The target is a hemerythrin-like domain-containing protein from Leptospira.

Target sequence: MIANWDVKYETNISEIDSQHKKLFRLINQIETIYEENQNHLSAKSKSLVDAVSELEDYTLSHFLIEERVMELNQYPDLEAHKKQHDRFTDKILELKNRLTSGTLLSNDLELNQFFSDLIGFLRLWLTNHILQEDMNYKPFIKHNL

Starting minibinder sequence: QEEALRMMKALRDRLADRYLRKIREVRESGDDDDGDEAEDRLQEEFVKRAKAYREAYRAALAQ

Modelled complex:
């Protein structure tokens, strides 16, 4: 299922909203490659790895911006929020290492299970993080008139 | 070392502040086609710099 941007994900910061929209698009890109190549995932291993790497790199750059915005607006729970970012970062590194360091890329059945789980994890994490955590800093941003 | 991590935070802050300033400037310029290409280039540059920062930061933590 493709997760779409919705107004309920809006913050008061247009750059953060733009970055969240791109995160949804990058997850959708991975899912599109996965769904279109369901019996041939090993033949698309480079495209899949590149898409995961693009998502990883963009997510980490997004965290730098989001953490800085929270810091500049004196958000009191910044350190707890950063801890959630760190946990996601560690999880993505673990998953990418599993993807690239064994024989997974040559096994269609194992790749199918891996990407099914990865896509589900990414969508759930992103939607919950925005709705449950990023919305908490929203009231502090309004002071940047 | 704690000093190294403090300097790494200062670098992160400068990278983030530079990106936020530049993306605002491009959007306020008002050019439609030039603005989209400029935003894409700024985003790509920032992603590369953020990746390099993260790798250096993790290396500093391992010491």
């Amino acid at each position: 299922m493709i997760a779409n941007w919705d107004v309920k994900y809006e913050t008061n910061i247009s750059e953060i909203d733009s970055q969240h929209k791109k995160l949804f698009r990058l997850i959708n890109q991975i899912e599109t490659i996965y769904e279109e190549n369901q019996n041939h995932l090993s033949a698309k291993s480079k495209s899949l790895v590149d898409a995961v790497s693009e998502l990883e790199d963009y997510t980490l750059s997004h965290f730098l911006i989001e953490e800085r915005v929270m810091e500049l607006n004196q958000y009191p729970d910044l350190e707890a929020h950063k801890k959630q970012h760190d946990r996601f970062t560690d999880k993505i590194l673990e998953l990418k290492n599993r993807l690239t360091s064994g024989t997974l890329l040559s096994n269609d059945l194992e790749l199918n299970q891996f990407f099914s789980d990865l896509i589900g994890f990414l969508r759930l994490w992103l939607t919950n993080h925005i709705l449950q955590e990023d919305m908490n800093y929203k009231p502090f941003i309004k002071h940047n008139l | 070392q704690e000093e190294a991590l403090r300097m790494m935070k200062a670098l992160r802050d400068r990278l983030a502040d530079r990106y936020l300033r530049k993306i605002r400037e491009v959007r306020e310029s008002g050019d439609d086609d030039d603005g989209d290409e400029a935003e894409d280039r700024l985003q790509e540059e920032f992603v590369k710099r953020a990746k390099a920062y993260r790798e250096a930061y993790r290396a500093a933590l391992a010491q």

All structures and binding effects here are computed rather than measured, and would need experiments to confirm them.

## Candidate 1: K51Y+R58Y

Both swaps fall on the binder's second helix. Lys51 lies against the target's Asp57 and forms a salt bridge with it, while Arg58 only grazes the target's Thr89, Asp90 and Leu93. Following K51Y+R58Y, the binder is predicted to bind more weakly than the starting design, which remains the incumbent.

Tyr51 hardly reaches Asp57, and Tyr58 finds no lasting partner. The lost charge pair is the likely cost, though the two swaps cannot be separated.

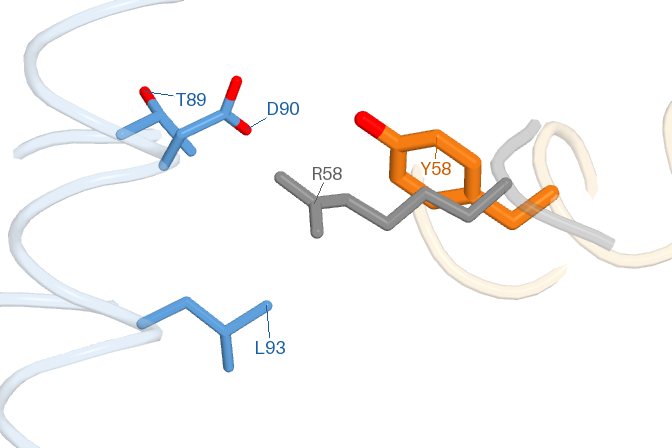
R58Y near the target's Thr89, Asp90 and Leu93, with the old side chain gray, the new one orange and target residues blue. The close-ups each come from a single predicted structure, whose polar contacts are dashed; a bond that most other predictions lack is treated as absent in the text.

## Candidate 2: F46H+K51R

Phe46, also on the binder's second helix, rests on the target's Ser61, Leu64 and Ile65, and Lys51 pairs with the target's Asp57. By the calculation, F46H+K51R appears to compromise binding, so neither swap is kept.

Arg51 preserves the salt bridge. His46 still meets Ser61 and Ile65 and hydrogen-bonds to the Ser61 backbone, but it lets go of Leu64. Suspicion falls on the smaller, more polar ring.

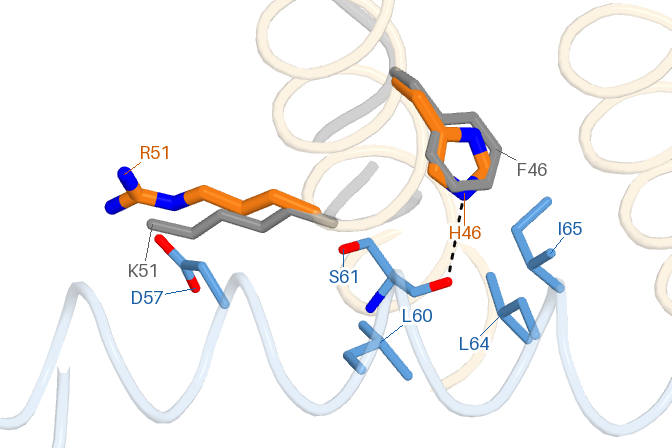
F46H+K51R beside the target's Asp57, Leu60, Ser61, Leu64 and Ile65.

## Candidate 3: F46H

Here the binder's Phe46, over the target's Ser61, Leu64 and Ile65, is changed alone. The F46H variant is modelled as binding less tightly than the incumbent and is set aside.

Histidine again gains the backbone hydrogen bond and loses Leu64. In this setting, the polar contact apparently fails to repay the lost hydrophobic packing.

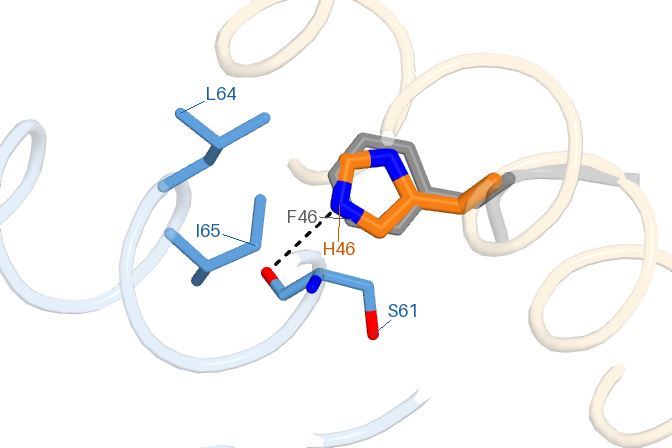
F46H with the target's Ser61, Leu64 and Ile65.

## Candidate 4: Y53V

Farther along the binder's second helix, Tyr53 leans on the target's Leu64. So here is how Y53V fares: predicted binding is about the same, and the incumbent stays.

Val53 makes no stable contact, and the binder's Ala50 slips off the target's Ser61. These contacts seem to contribute little in the starting design.

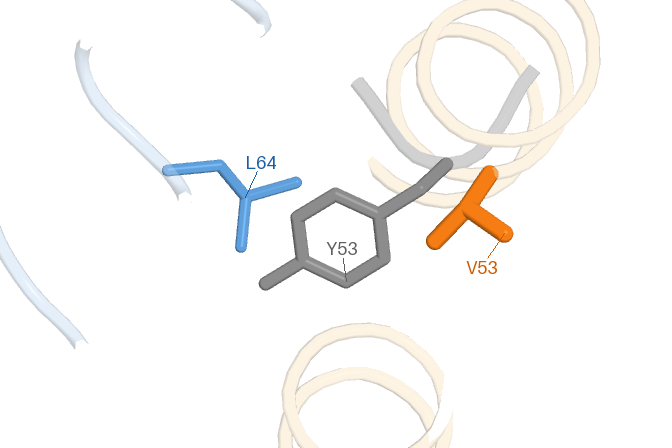
Y53V next to the target's Leu64.

## Candidate 5: V47G

The binder's Val47 nestles against the target's Asp57 and Tyr58. The V47G variant is predicted to bind far worse and is dropped.

Gly47 merely brushes the target's Ser61, and a new contact between binder Leu20 and target Val69 does not compensate. Removing the side chain probably leaves a gap, and glycine's flexibility may also loosen the second helix.

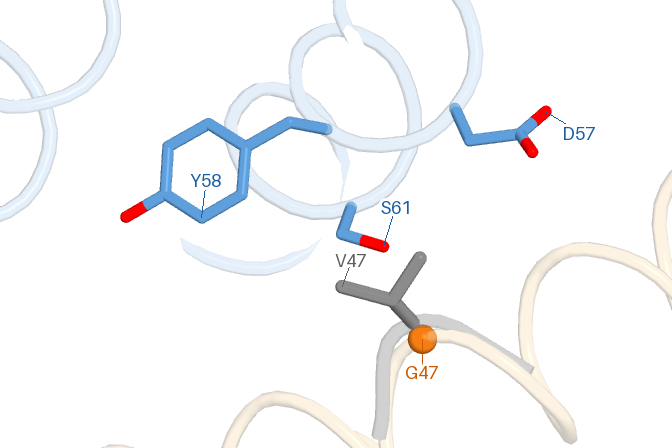
V47G with the target's Asp57, Tyr58 and Ser61.

## Candidate 6: D13E+Y19S

On the binder's first helix, Asp13 forms a salt bridge with the target's Arg68 while sitting near the like-charged Glu71. Binder Tyr19 lies on the target's Glu15 and Ile65 and hydrogen-bonds to Glu15. Once D13E+Y19S is introduced, the computed interaction weakens sharply, and the incumbent stands.

The binder cannot be placed reliably, so there are no new contacts to interpret. Losing the aromatic ring is the more drastic chemical change, but either swap could contribute.

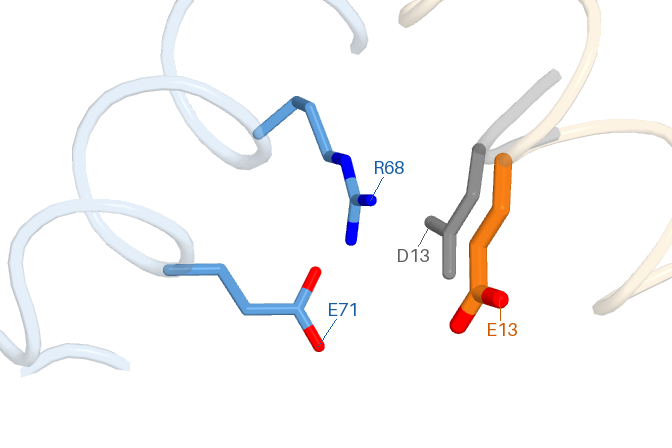
D13E with the target's Arg68 and Glu71.

## Candidate 7: E39V+F46H

Glu39, on the binder's second helix, has no regular target partner, whereas Phe46 covers the target's Ser61, Leu64 and Ile65. Following E39V+F46H, the binder is predicted to bind more strongly. This candidate becomes the incumbent, carrying both swaps forward.

His46 sits on Ser61 and Ile65, and its hydrogen bond to Ser61 is no longer assigned to the backbone. The binder also gains packing from Leu20, Val47 and Ala50 onto the target's Val69, Ser61 and Leu60, respectively. Binder Lys9 is relieved of the like-charged target Arg68, although binder Arg12 loses its salt bridge to target Glu67.

Since F46H alone was unfavorable, E39V makes the difference when histidine is present. Val39 has no consistent target contact, so it may act indirectly, by shifting how the helices sit. Whether it would help alone is untested.

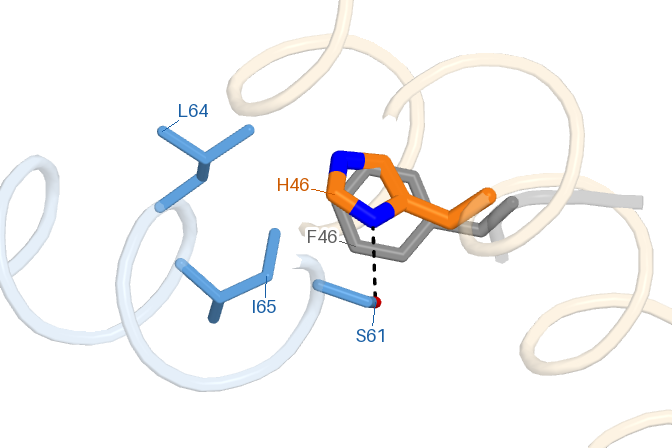
F46H among the target's Ser61, Leu64 and Ile65.

## Candidate 8: Y19F

This swap removes only the hydroxyl of the binder's Tyr19, which hydrogen-bonds to the target's Glu15 while the ring rests on Glu15 and Ile65. In the prediction, Y19F appears to compromise binding severely, and it is not retained.

Phe19 keeps the packing but cannot make the hydrogen bond, and binder His46 loses its bond to target Ser61. New hydrogen bonds from binder Gln43 to target Glu15 and Ser18 do not make up for this. The hydroxyl probably helps hold the binder in register.

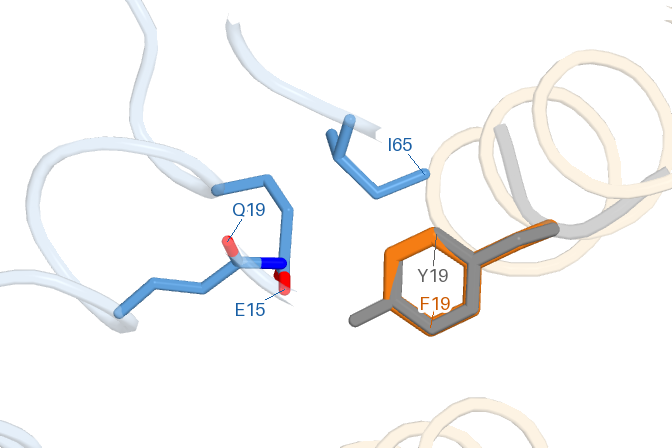
Y19F beside the target's Glu15, Gln19 and Ile65.

## Candidate 9: Y19F+R54Q

The same swap opposite the target's Glu15 now accompanies one at binder Arg54, which forms salt bridges with the target's Glu56 and Asp57 and lies along Leu60. Note the result: Y19F+R54Q is expected to bind less tightly than the incumbent, which stays.

Phe19 and Gln54 both keep their packing and lose their polar links. The setback is milder than with Y19F alone, and the contacts do not clearly say why, though binder Arg12 gains a salt bridge to target Glu71.

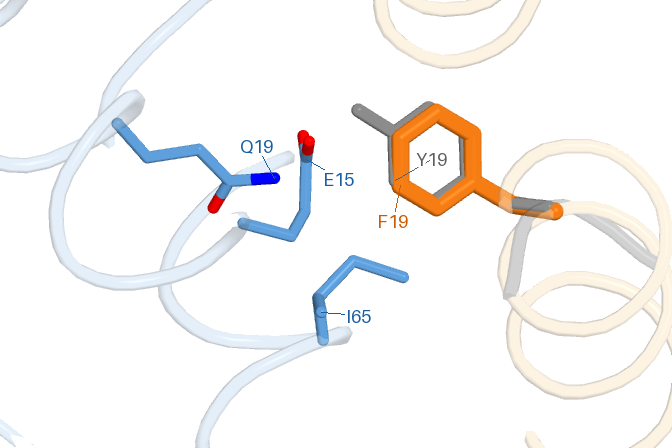
Y19F with the target's Glu15, Gln19 and Ile65.

## Candidate 10: D13R+Q43W

Binder Asp13 pairs with the target's Arg68, and Gln43, on the binder's second helix, hydrogen-bonds to the target's Lys22. Here is the verdict on D13R+Q43W: it binds worse in the model and is discarded.

Arg13 forms a salt bridge with target Glu71 but puts positive charge against Arg68. Trp43 spreads over the target's Gln19, Tyr58, Ser61 and His62, giving up Lys22, while binder Leu20 leaves target Ile65. Charge repulsion, displacement by the bulky ring, or both could be responsible.

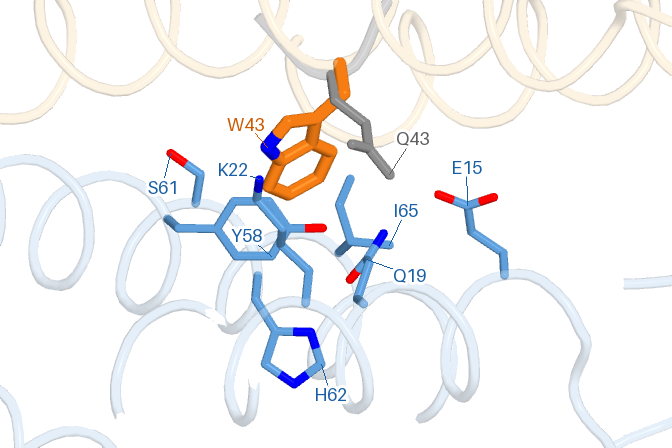
Q43W among target residues including Gln19, Lys22, Tyr58, Ser61 and His62.

## Candidate 11: I23T

Ile23, one turn beyond Tyr19 on the binder's first helix, presses against the target's Glu15. The I23T variant is computed to bind much worse, so isoleucine stays.

The smaller threonine scarcely meets Glu15. On the other helix, binder His46 loses its hydrogen bond to target Ser61, and binder Arg54 its salt bridges, although Arg12 gains some on the first. Such distant changes suggest that isoleucine's bulk helps seat the whole binder.

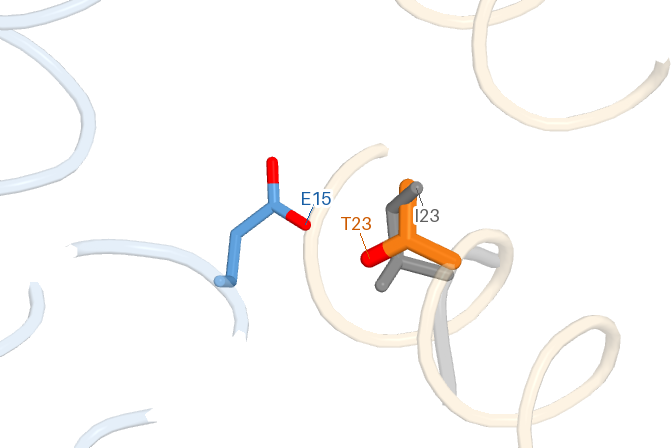
I23T next to the target's Glu15.

## Candidate 12: Y19N+K51Y

Binder Tyr19 engages the target's Glu15 and Ile65, and binder Lys51 pairs with the target's Asp57. Once Y19N+K51Y is introduced, the predicted interaction weakens greatly, and both swaps are rejected.

No dependable bound structure emerges, so contacts cannot explain the result. It does agree with earlier setbacks involving these positions.

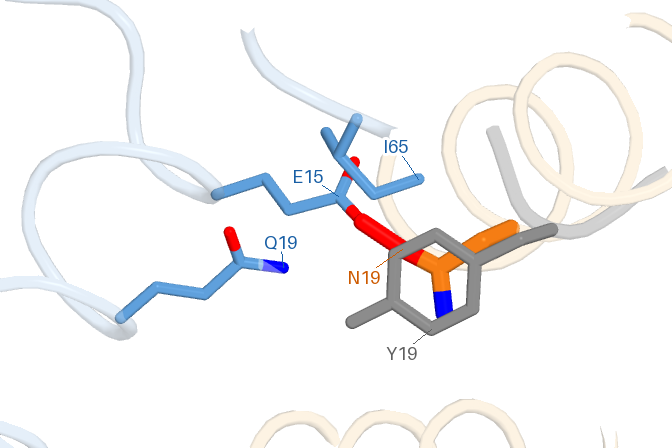
Y19N with the target's Glu15, Gln19 and Ile65.

## Candidate 13: Y53W

In the incumbent, binder Tyr53 only skims the target's Leu64. Following Y53W, the binder is expected to bind more strongly, and this swap joins E39V+F46H in the new incumbent.

Trp53 settles onto Leu64, while binder Lys9 loses a salt bridge to target Glu71. The larger ring plausibly covers hydrophobic surface that His46 leaves open. Recall that valine here was neutral in the starting design: a position that contributes little may still have room to contribute more.

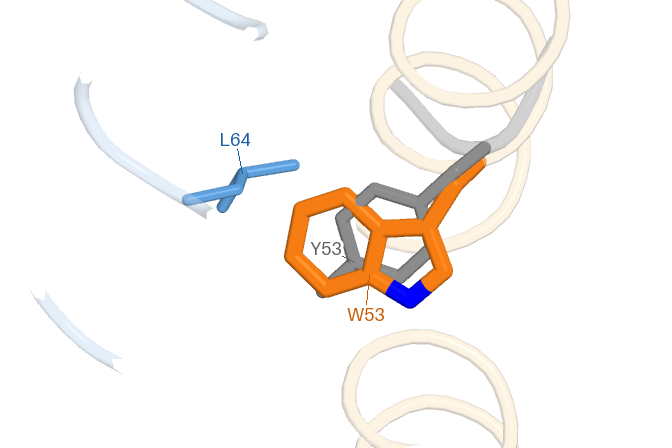
Y53W beside the target's Leu64.

## Candidate 14: D13M

Binder Asp13, paired with the target's Arg68 but close to its Glu71, is now changed alone. According to the model, D13M appears to compromise binding badly, and aspartate is kept.

Met13 lies against the target's Glu67, Glu71 and Lys82, with no charge to offer Arg68. The binder also loses the His46 hydrogen bond and the Trp53 packing. The salt bridge seems worth more than relief from the nearby like charge, which also fits the candidate containing D13R.

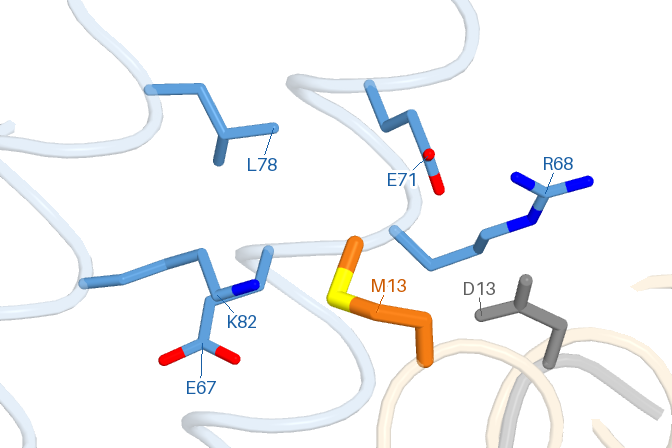
D13M among the target's Glu67, Arg68, Glu71, Leu78 and Lys82.

## Candidate 15: R21E

Arg21, on the binder's first helix, makes no sustained contact with the target. The R21E variant is predicted to bind about as tightly as the incumbent and is not adopted.

Glu21 likewise finds no partner, which probably explains why even a charge reversal is tolerated.

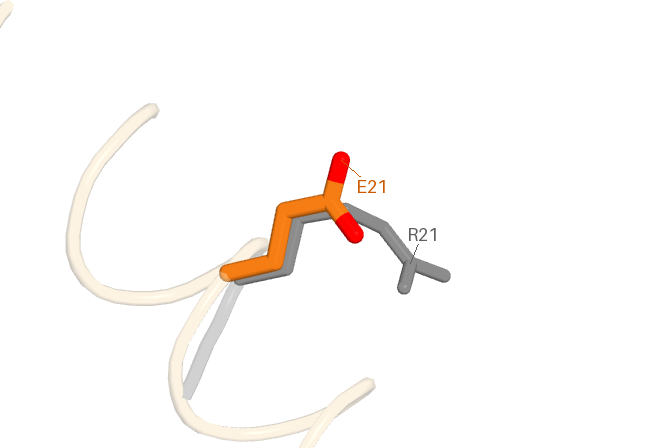
R21E, with no target residue close enough to be drawn.

## Candidate 16: V47R+A50V

On the binder's second helix, Val47 touches the target's Asp57, Tyr58 and Ser61, and Ala50 tucks against the target's Leu60 and Ser61. So here is where V47R+A50V lands: its modelled binding is far worse, and the incumbent holds.

Arg47 gains a salt bridge to Asp57 but abandons Tyr58 and Ser61, while Val50 adds the target's Leu64. Elsewhere the binder loses its Asp13 salt bridge and His46 hydrogen bond. Either larger side chain might wedge a close-fitting surface out of position.

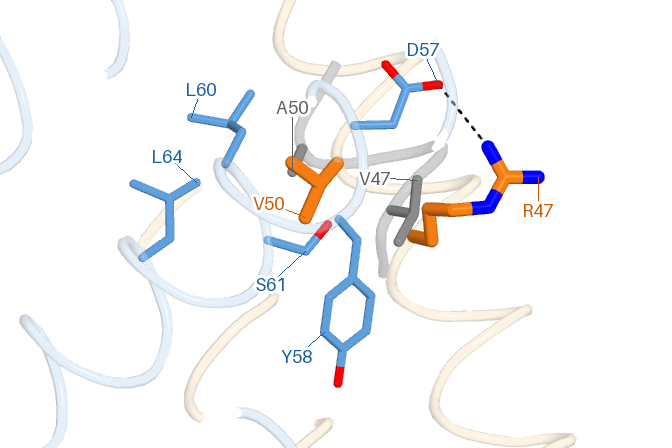
V47R+A50V with the target's Asp57, Tyr58, Leu60, Ser61 and Leu64.

## Candidate 17: A50Q+K51N

Binder Ala50 sits on the target's Leu60 and Ser61, and its neighbor Lys51 pairs with the target's Asp57. The A50Q+K51N variant is predicted to bind much worse and is not carried forward.

Gln50 trades Leu60 for the target's Leu64, Asn51 offers Asp57 a hydrogen bond in place of the salt bridge, and binder Arg54 loses its bridge to target Glu56. Crowding and lost charge attraction are both plausible causes.

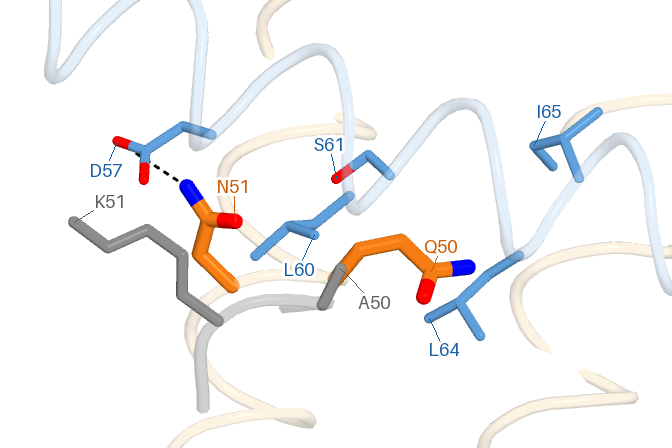
A50Q+K51N beside the target's Asp57, Leu60, Ser61, Leu64 and Ile65.

## What the target favors

The best design overall is E39V+F46H+Y53W, which has a confidently modelled interface and is predicted to bind better than the start.

Final sequence: QEEALRMMKALRDRLADRYLRKIREVRESGDDDDGDEAVDRLQEEHVKRAKAWREAYRAALAQ

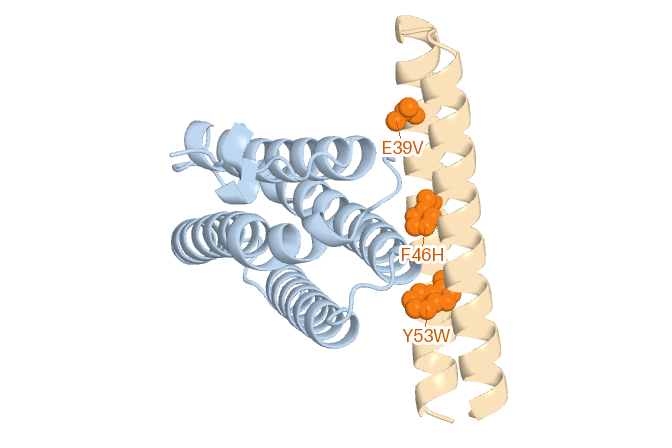
The whole final complex, with the target pale blue, the binder pale orange and side chains that differ from the start as orange spheres.

On the binder's first helix, the predictions favor aspartate at 13 facing the target's Arg68, and both a hydroxyl-bearing tyrosine at 19 and a bulky isoleucine at 23 facing the target's Glu15. Single swaps support each choice. The binder's Arg12, Ala16, Asp17, Leu20 and Arg27 also make contact, but their preferences are untested.

On the second helix, they favor a compact hydrophobic residue at 47, tryptophan at 53 over the target's Leu64, and histidine at 46 against the target's Ser61, provided valine at 39 accompanies it. Paired swaps suggest, less firmly, keeping glutamine at 43, alanine at 50, and positive charges at 51 and 54 opposite the target's Asp57 and Glu56.

The predictions discourage stripping polar groups from their partners, hollowing out packed positions, and adding bulk where the fit is already close. A new contact is favored only when it outweighs what the rest of the interface gives up.